Interviewer: What is the target?

Designer: An archaeal toxin of the BrnT family, possibly just one domain of it. The binder is an 89-residue minibinder.

Interviewer: Here is the target sequence: MVNWNNLDLEFDKHAFKHGIKDYEIEQIFKGKIYKRKIYFNKELRYQVIGEVFGKLMMVIAVPLGNDRLNVFSARMAPEYKEIYDNKAK

And the starting binder: MVFKNLSKEEYIASFQKMSDAELVAAIDRVSDALARGELSPEGKKARKALREVFFARFPWAFEPEGKKRLEALAKEGEASEGEGSEVLQ

A model of the two together, with the target as the first chain:
């Protein structure tokens, strides 16, 4: 069970390819987020939509257990505005 | 940045002594090293302490104008450092 209020993040090297820094990604998770489960090749991942600097971001992460996630990707994602406004908590 | 073998609490105390500009520069250096895969295990421990101090000192940093304010603080530190090291006036 993931406690979203007390996460510990690790970062894959590819998480930074769009220029979003580790501490900026960490701040996304501290605010209001929309999250859902997705599967790549039968592996569970979380898609997380949140904000930093007033800009909408999408983060893809893999659960590691013990409230830990490995972040694989983070990018600006203005296309998720409607879902975020309606569902983020 | 050279990382000693300190406890988390000792790292926090050390980072709390930094000026605002020094703290912004430090988190950027550590973030860049993490992104390049160049952060040692000791450095990752220091990073956790550093980000705690950073978040506590700059709770405004992730608001829409926060990045500009952080950049201004970093620039002030560069001007002060250059003044102190290069010119007696």
């Amino acid at each position: 069970m993931v406690n979203w209020n007390n996460l510990d993040l690790e970062f894959d090297k590819h998480a930074f390819k769009h220029g979003i820094k580790d501490y900026e990604i960490e701040q996304i998770f501290k605010g209001k987020i929309y999250k859902r489960k997705i599967y790549f090749n039968k592996e569970l991942r979380y898609q997380v939509i949140g904000e930093v600097f007033g800009k909408l971001m999408m983060v893809i992460a893999v659960p590691l257990g013990n409230d830990r996630l490995n972040v694989f990707s983070a990018r600006m994602a203005p296309e998720y505005k409607e879902i975020y406004d309606n569902k983020a908590k | 940045m050279v990382f000693k073998n300190l406890s988390k609490e000792e790292y926090i105390a050390s980072f709390q002594k930094m000026s605002d500009a020094e703290l912004v520069a430090a988190i950027d250096r550590v973030s860049d090293a993490l992104a390049r895969g160049e952060l040692s295990p000791e450095g990752k421990k220091a990073r956790k302490a550093l980000r705690e101090v950073f978040f506590a000192r700059f709770p405004w940093a992730f608001e829409p104008e926060g990045k500009k304010r952080l950049e201004a603080l970093a620039k002030e530190g560069e001007a002060s450092e250059g003044e102190g090291s290069e010119v007696l006036q």

Where do they meet?

Designer: The target offers aromatic residues, including F11, F16, Y23 and F53, among charged ones such as K21, D22, E24 and E26. The binder faces them mainly with its second and third helices and the following loop. Every structure and change in affinity we discuss is computed, and none is measured.

Interviewer: Each mutant alters the parent sequence, the best binder so far. What does I27L do?

Designer: Affinity is expected to stay about the same. Both isomers rest against target Y23 from the second helix, so moving the branch point seems to matter little. The parent sequence stays.

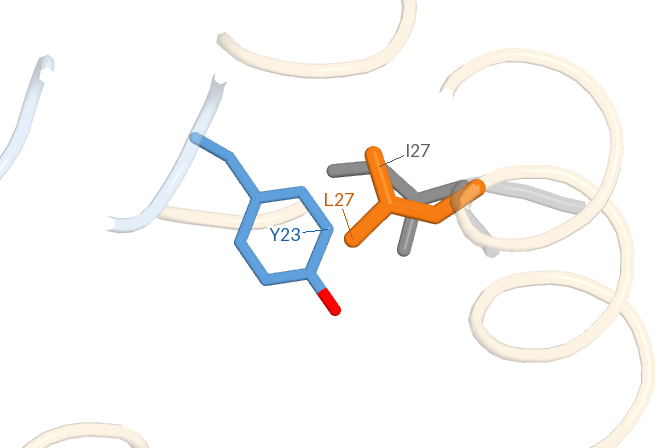
I27L beside target Y23, with the old side chain gray, the new one orange and target residues blue. Each close-up shows one of several predicted models, with close polar atoms joined by dashes; the description keeps to bonds found in a majority of the models.

Interviewer: And S31L+E63R+P64V?

Designer: That is expected to reduce affinity greatly, and is dropped. In the parent sequence, S31 hydrogen-bonds to target D22 and lies against Y23, while loop residues E63 and P64 graze and contact target F53, respectively. Leucine cannot make that hydrogen bond, but the mutant has no reliable modelled placement, so the cause is uncertain.

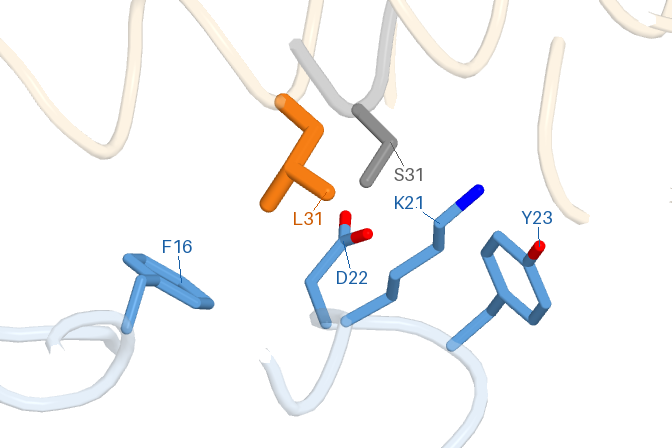
S31L with target F16, K21, D22 and Y23.

Interviewer: What about A61V+P64H+K67M?

Designer: A large reduction in affinity is expected, so it is discarded. Position 61 only brushes target F53 either way, and H64 gives up proline's contact with that ring. In the fourth helix, M67 still touches F53 but lacks lysine's salt bridge to target E24. Their separate effects are unknown.

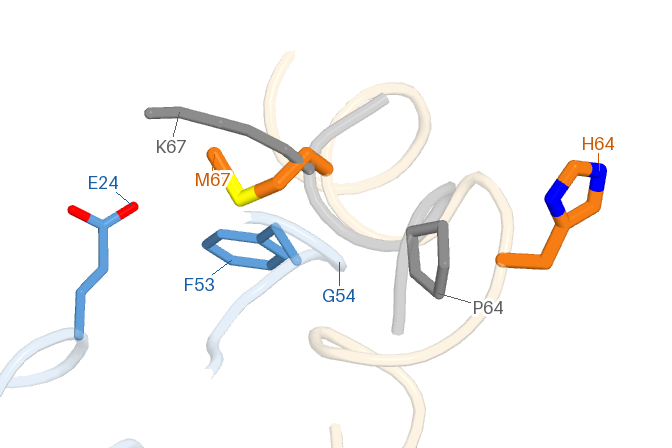
K67M and P64H with target E24, F53 and G54.

Interviewer: How does I27L+D28E fare?

Designer: It is expected to enhance affinity and becomes the parent sequence. E28 keeps aspartate's salt bridge to target K21 and hydrogen bond to Y23, and its longer chain now lies against Y23 too. Since I27L alone is neutral, D28E probably makes the difference, though it may depend on L27.

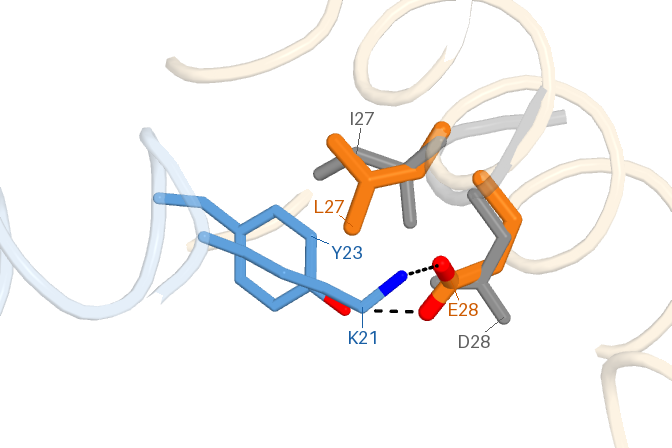
D28E and I27L with target K21 and Y23.

Interviewer: What comes of S40G+R47Q+E52K?

Designer: The trio is expected to enhance affinity greatly, and all three carry forward. In the third helix, R47's salt bridges to target D22 and E26 give way to a glutamine hydrogen bond with D22. Binder R51 gains a hydrogen bond to the backbone of target L9, perhaps because it has more room. Positions 40 and 52 make no lasting target contact before or after, but no single mutation can be credited.

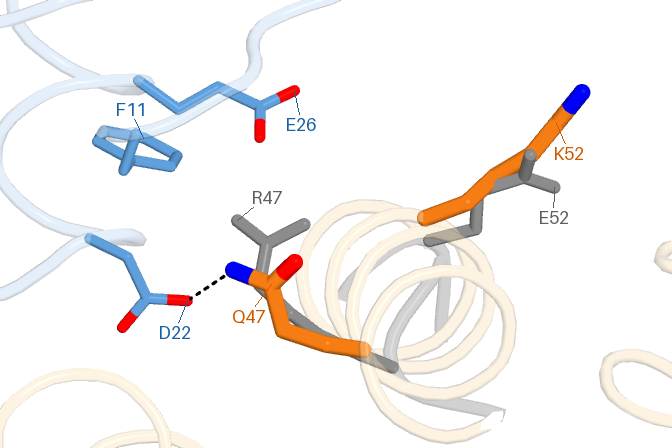
R47Q and E52K with target F11, D22 and E26.

Interviewer: And D32E+K48Q+F62I?

Designer: Expected affinity is sharply reduced, and the parent sequence stands. Binder positions 32 and 48 lose their salt bridges to target K21 and D8, respectively. In the loop, F62 nestles against target Y23, E24, Q27, V52 and F53, whereas isoleucine packs only against Q27, with a backbone hydrogen bond to F53. Any of these losses could contribute.

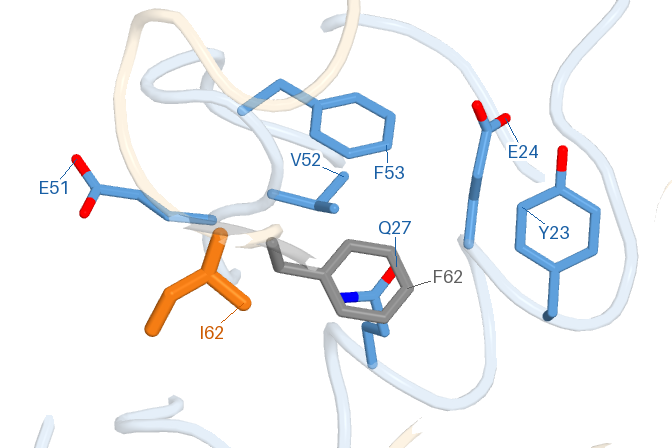
F62I with target Y23, E24, Q27, E51, V52 and F53.

Interviewer: What happens with L27M+L34R+F55Y?

Designer: These too are expected to reduce affinity greatly, and none is kept. M27 still meets target Y23. L34, in the second helix, sits against target F11, F16 and D22; arginine adds a salt bridge to D22 and a hydrogen bond to L9's backbone, but loses F16. In the third helix, Y55 only skims target Y23, E26, Q27 and K30, where phenylalanine fits closely. The new polar bonds apparently cannot offset the losses.

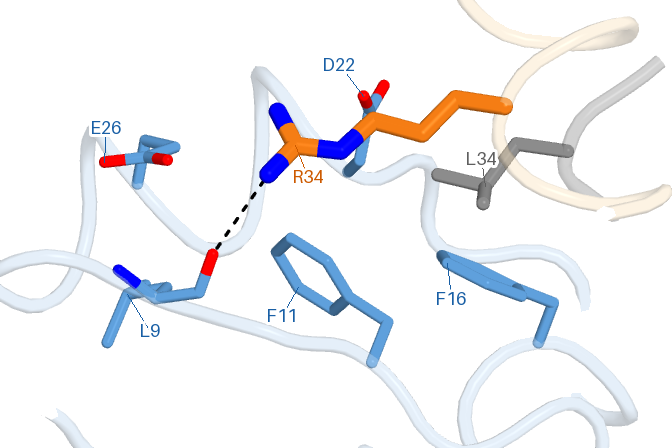
L34R with target L9, F11, F16, D22 and E26.

Interviewer: What does G84A do?

Designer: Little change in affinity is expected, and it is not adopted. Neither residue in this loop near the binder's tail holds a contact with the target.

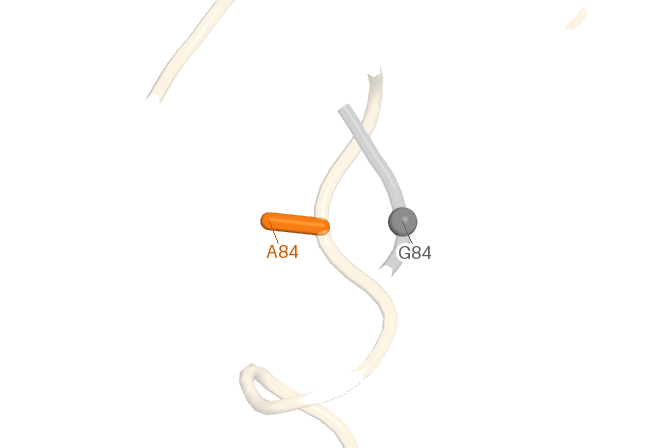
G84A, with no target residue near enough to draw.

Interviewer: And S14E+E28I+G84A?

Designer: Predicted affinity is essentially unchanged, so the parent sequence remains. Positions 14 and 84 stay clear of the target. I28 loses the salt bridge to target K21 and the hydrogen bond to Y23, and scarcely reaches that ring. Glutamate's contacts thus look dispensable here, which cautions against using them to explain the earlier gain.

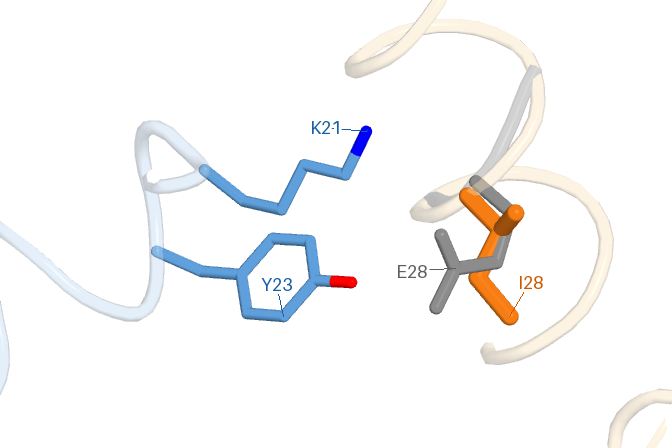
E28I with target K21 and Y23.

Interviewer: What about F62L?

Designer: This one mutation is expected to reduce affinity greatly and is rejected. Leucine retains target Q27 but loses Y23, E24, V52 and F53. Being hydrophobic seems insufficient; the pocket probably needs phenylalanine's broad, flat ring.

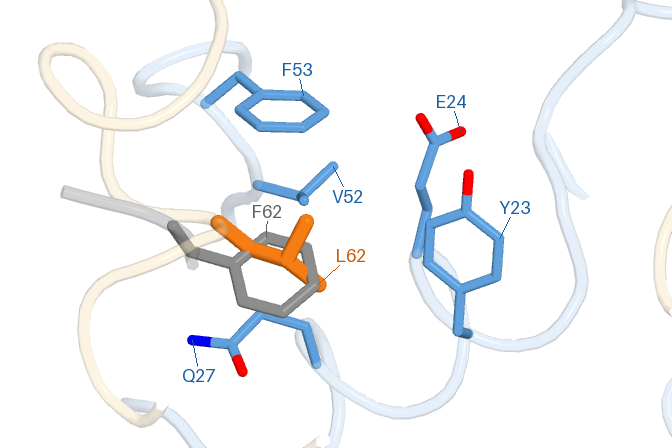
F62L with target Y23, E24, Q27, V52 and F53.

Interviewer: How about L27F?

Designer: Expect a steep reduction in affinity, so leucine stays. L27 lies against target Y23, but with phenylalanine the complex cannot be modelled with confidence. Since isoleucine and leucine both fit, the ring may simply be too bulky.

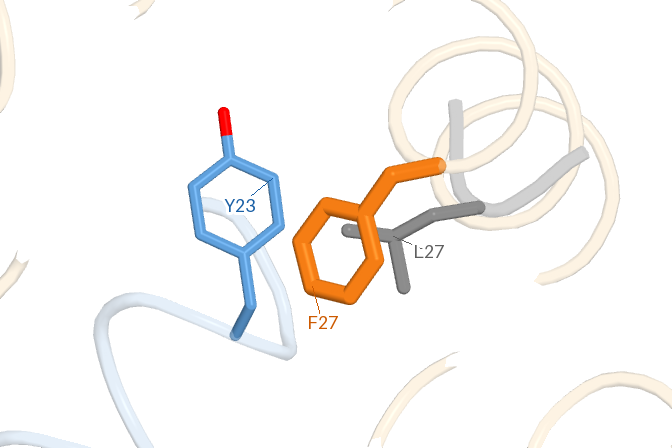
L27F with target Y23.

Interviewer: And L34I?

Designer: It is expected to reduce affinity by a wide margin and is set aside. Isoleucine touches the same target residues, F11, F16 and D22, so those contacts don't explain it. Elsewhere, binder D32 loses its salt bridge to target K21, and binder Q47 its hydrogen bond to target D22. Branching next to the backbone may shift how the helix sits.

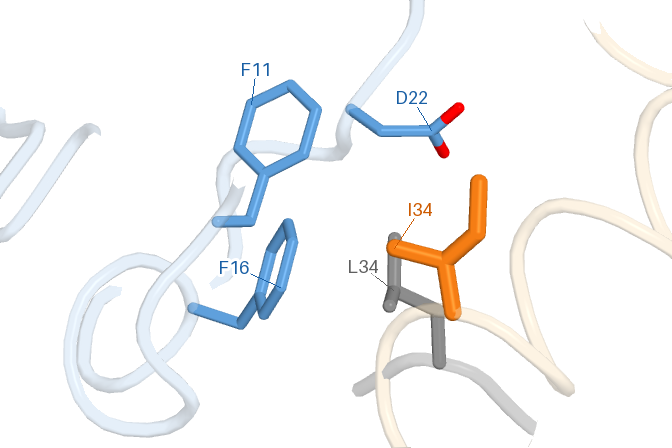
L34I with target F11, F16 and D22.

Interviewer: What does R51F+F62Y do?

Designer: Affinity is expected to be much reduced, and neither is kept. In the third helix, F51 still lies against target D22, Y23 and E26, but lacks arginine's salt bridges to both acids and its hydrogen bond to L9's backbone. Y62 packs only against target Q27, with a backbone bond to F53; perhaps its hydroxyl fits poorly. Either mutation could be responsible.

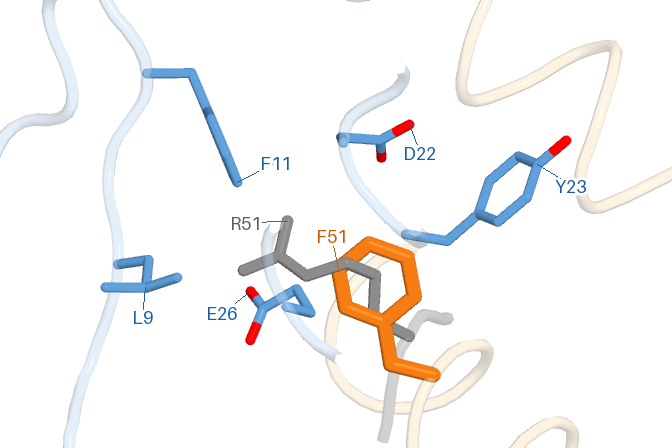
R51F with target L9, F11, D22, Y23 and E26.

Interviewer: What about F55L?

Designer: The prediction is greatly reduced affinity, so F55 stays. Its ring spans target Y23, E26, Q27 and K30, while leucine just grazes K30. Tyrosine also makes poor contact here, suggesting a close match to phenylalanine's shape.

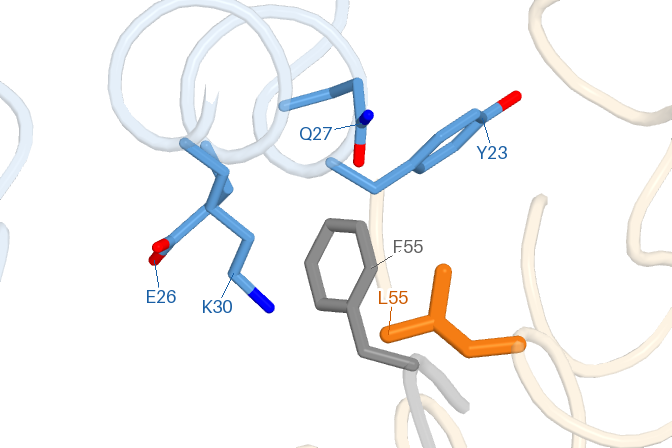
F55L with target Y23, E26, Q27 and K30.

Interviewer: And F62H?

Designer: It is expected to reduce affinity, though less than leucine, and is also dropped. Histidine keeps target Q27 and makes a backbone hydrogen bond to F53, but loses the wider packing. A smaller, polar ring seems only a partial substitute.

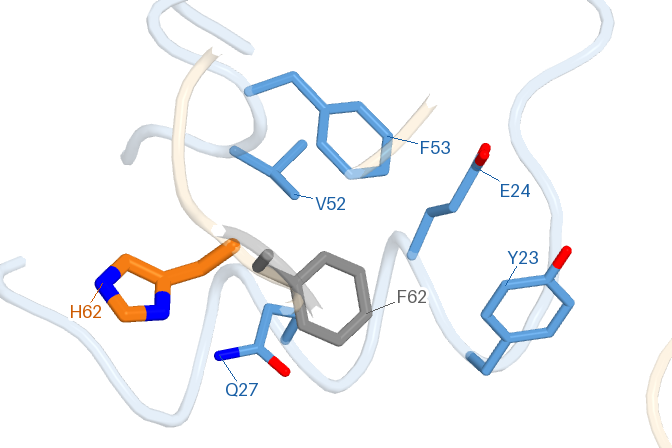
F62H with target Y23, E24, Q27, V52 and F53.

Interviewer: How does E42N fare?

Designer: It is expected to enhance affinity and joins the parent sequence. Neither side chain at this third-helix position steadily touches the target, and binder R51 even loses its salt bridge to target D22, so contacts don't explain the gain. Removing a negative charge might help opposite an acidic patch.

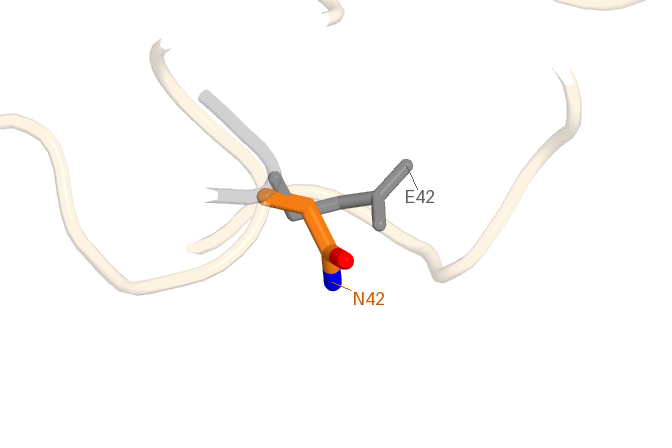
E42N, with no target residue near enough to draw.

Interviewer: Which design is best overall?

Designer: The one carrying I27L+D28E+S40G+E42N+R47Q+E52K. Its interface is modelled confidently, and its expected affinity is far above the starting binder's.

Its sequence is: MVFKNLSKEEYIASFQKMSDAELVAALERVSDALARGELGPNGKKAQKALRKVFFARFPWAFEPEGKKRLEALAKEGEASEGEGSEVLQ

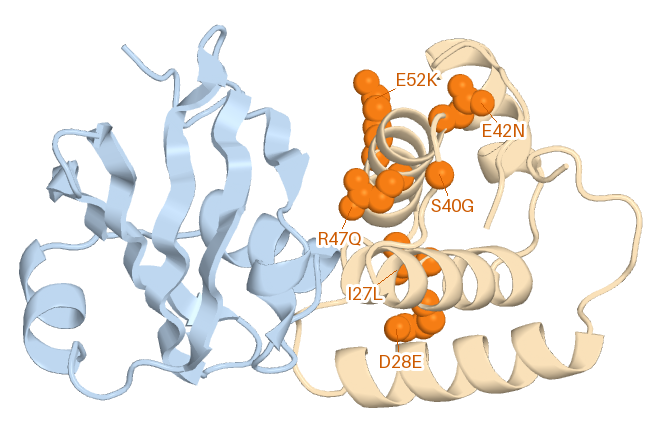
The final complex, with the target pale blue, the binder pale orange and side chains that differ from the start as orange spheres.

Interviewer: So what does this target want from a binder?

Designer: The predictions favor closely fitting hydrophobic side chains: phenylalanine at binder 62 between target Y23 and F53, phenylalanine at 55 across Y23, E26, Q27 and K30, leucine at 34 against F11 and F16, and leucine or isoleucine at 27 beside Y23.

They also favor polar partners for the target's acids: binder S31 and Q47 for D22, K48 for D8, and R51 for E26, though these are only varied alongside other mutations. Binder position 28 looks more tolerant. Avoid a bulky ring at 27, isoleucine at 34, and replacing either phenylalanine, even with something that looks similar.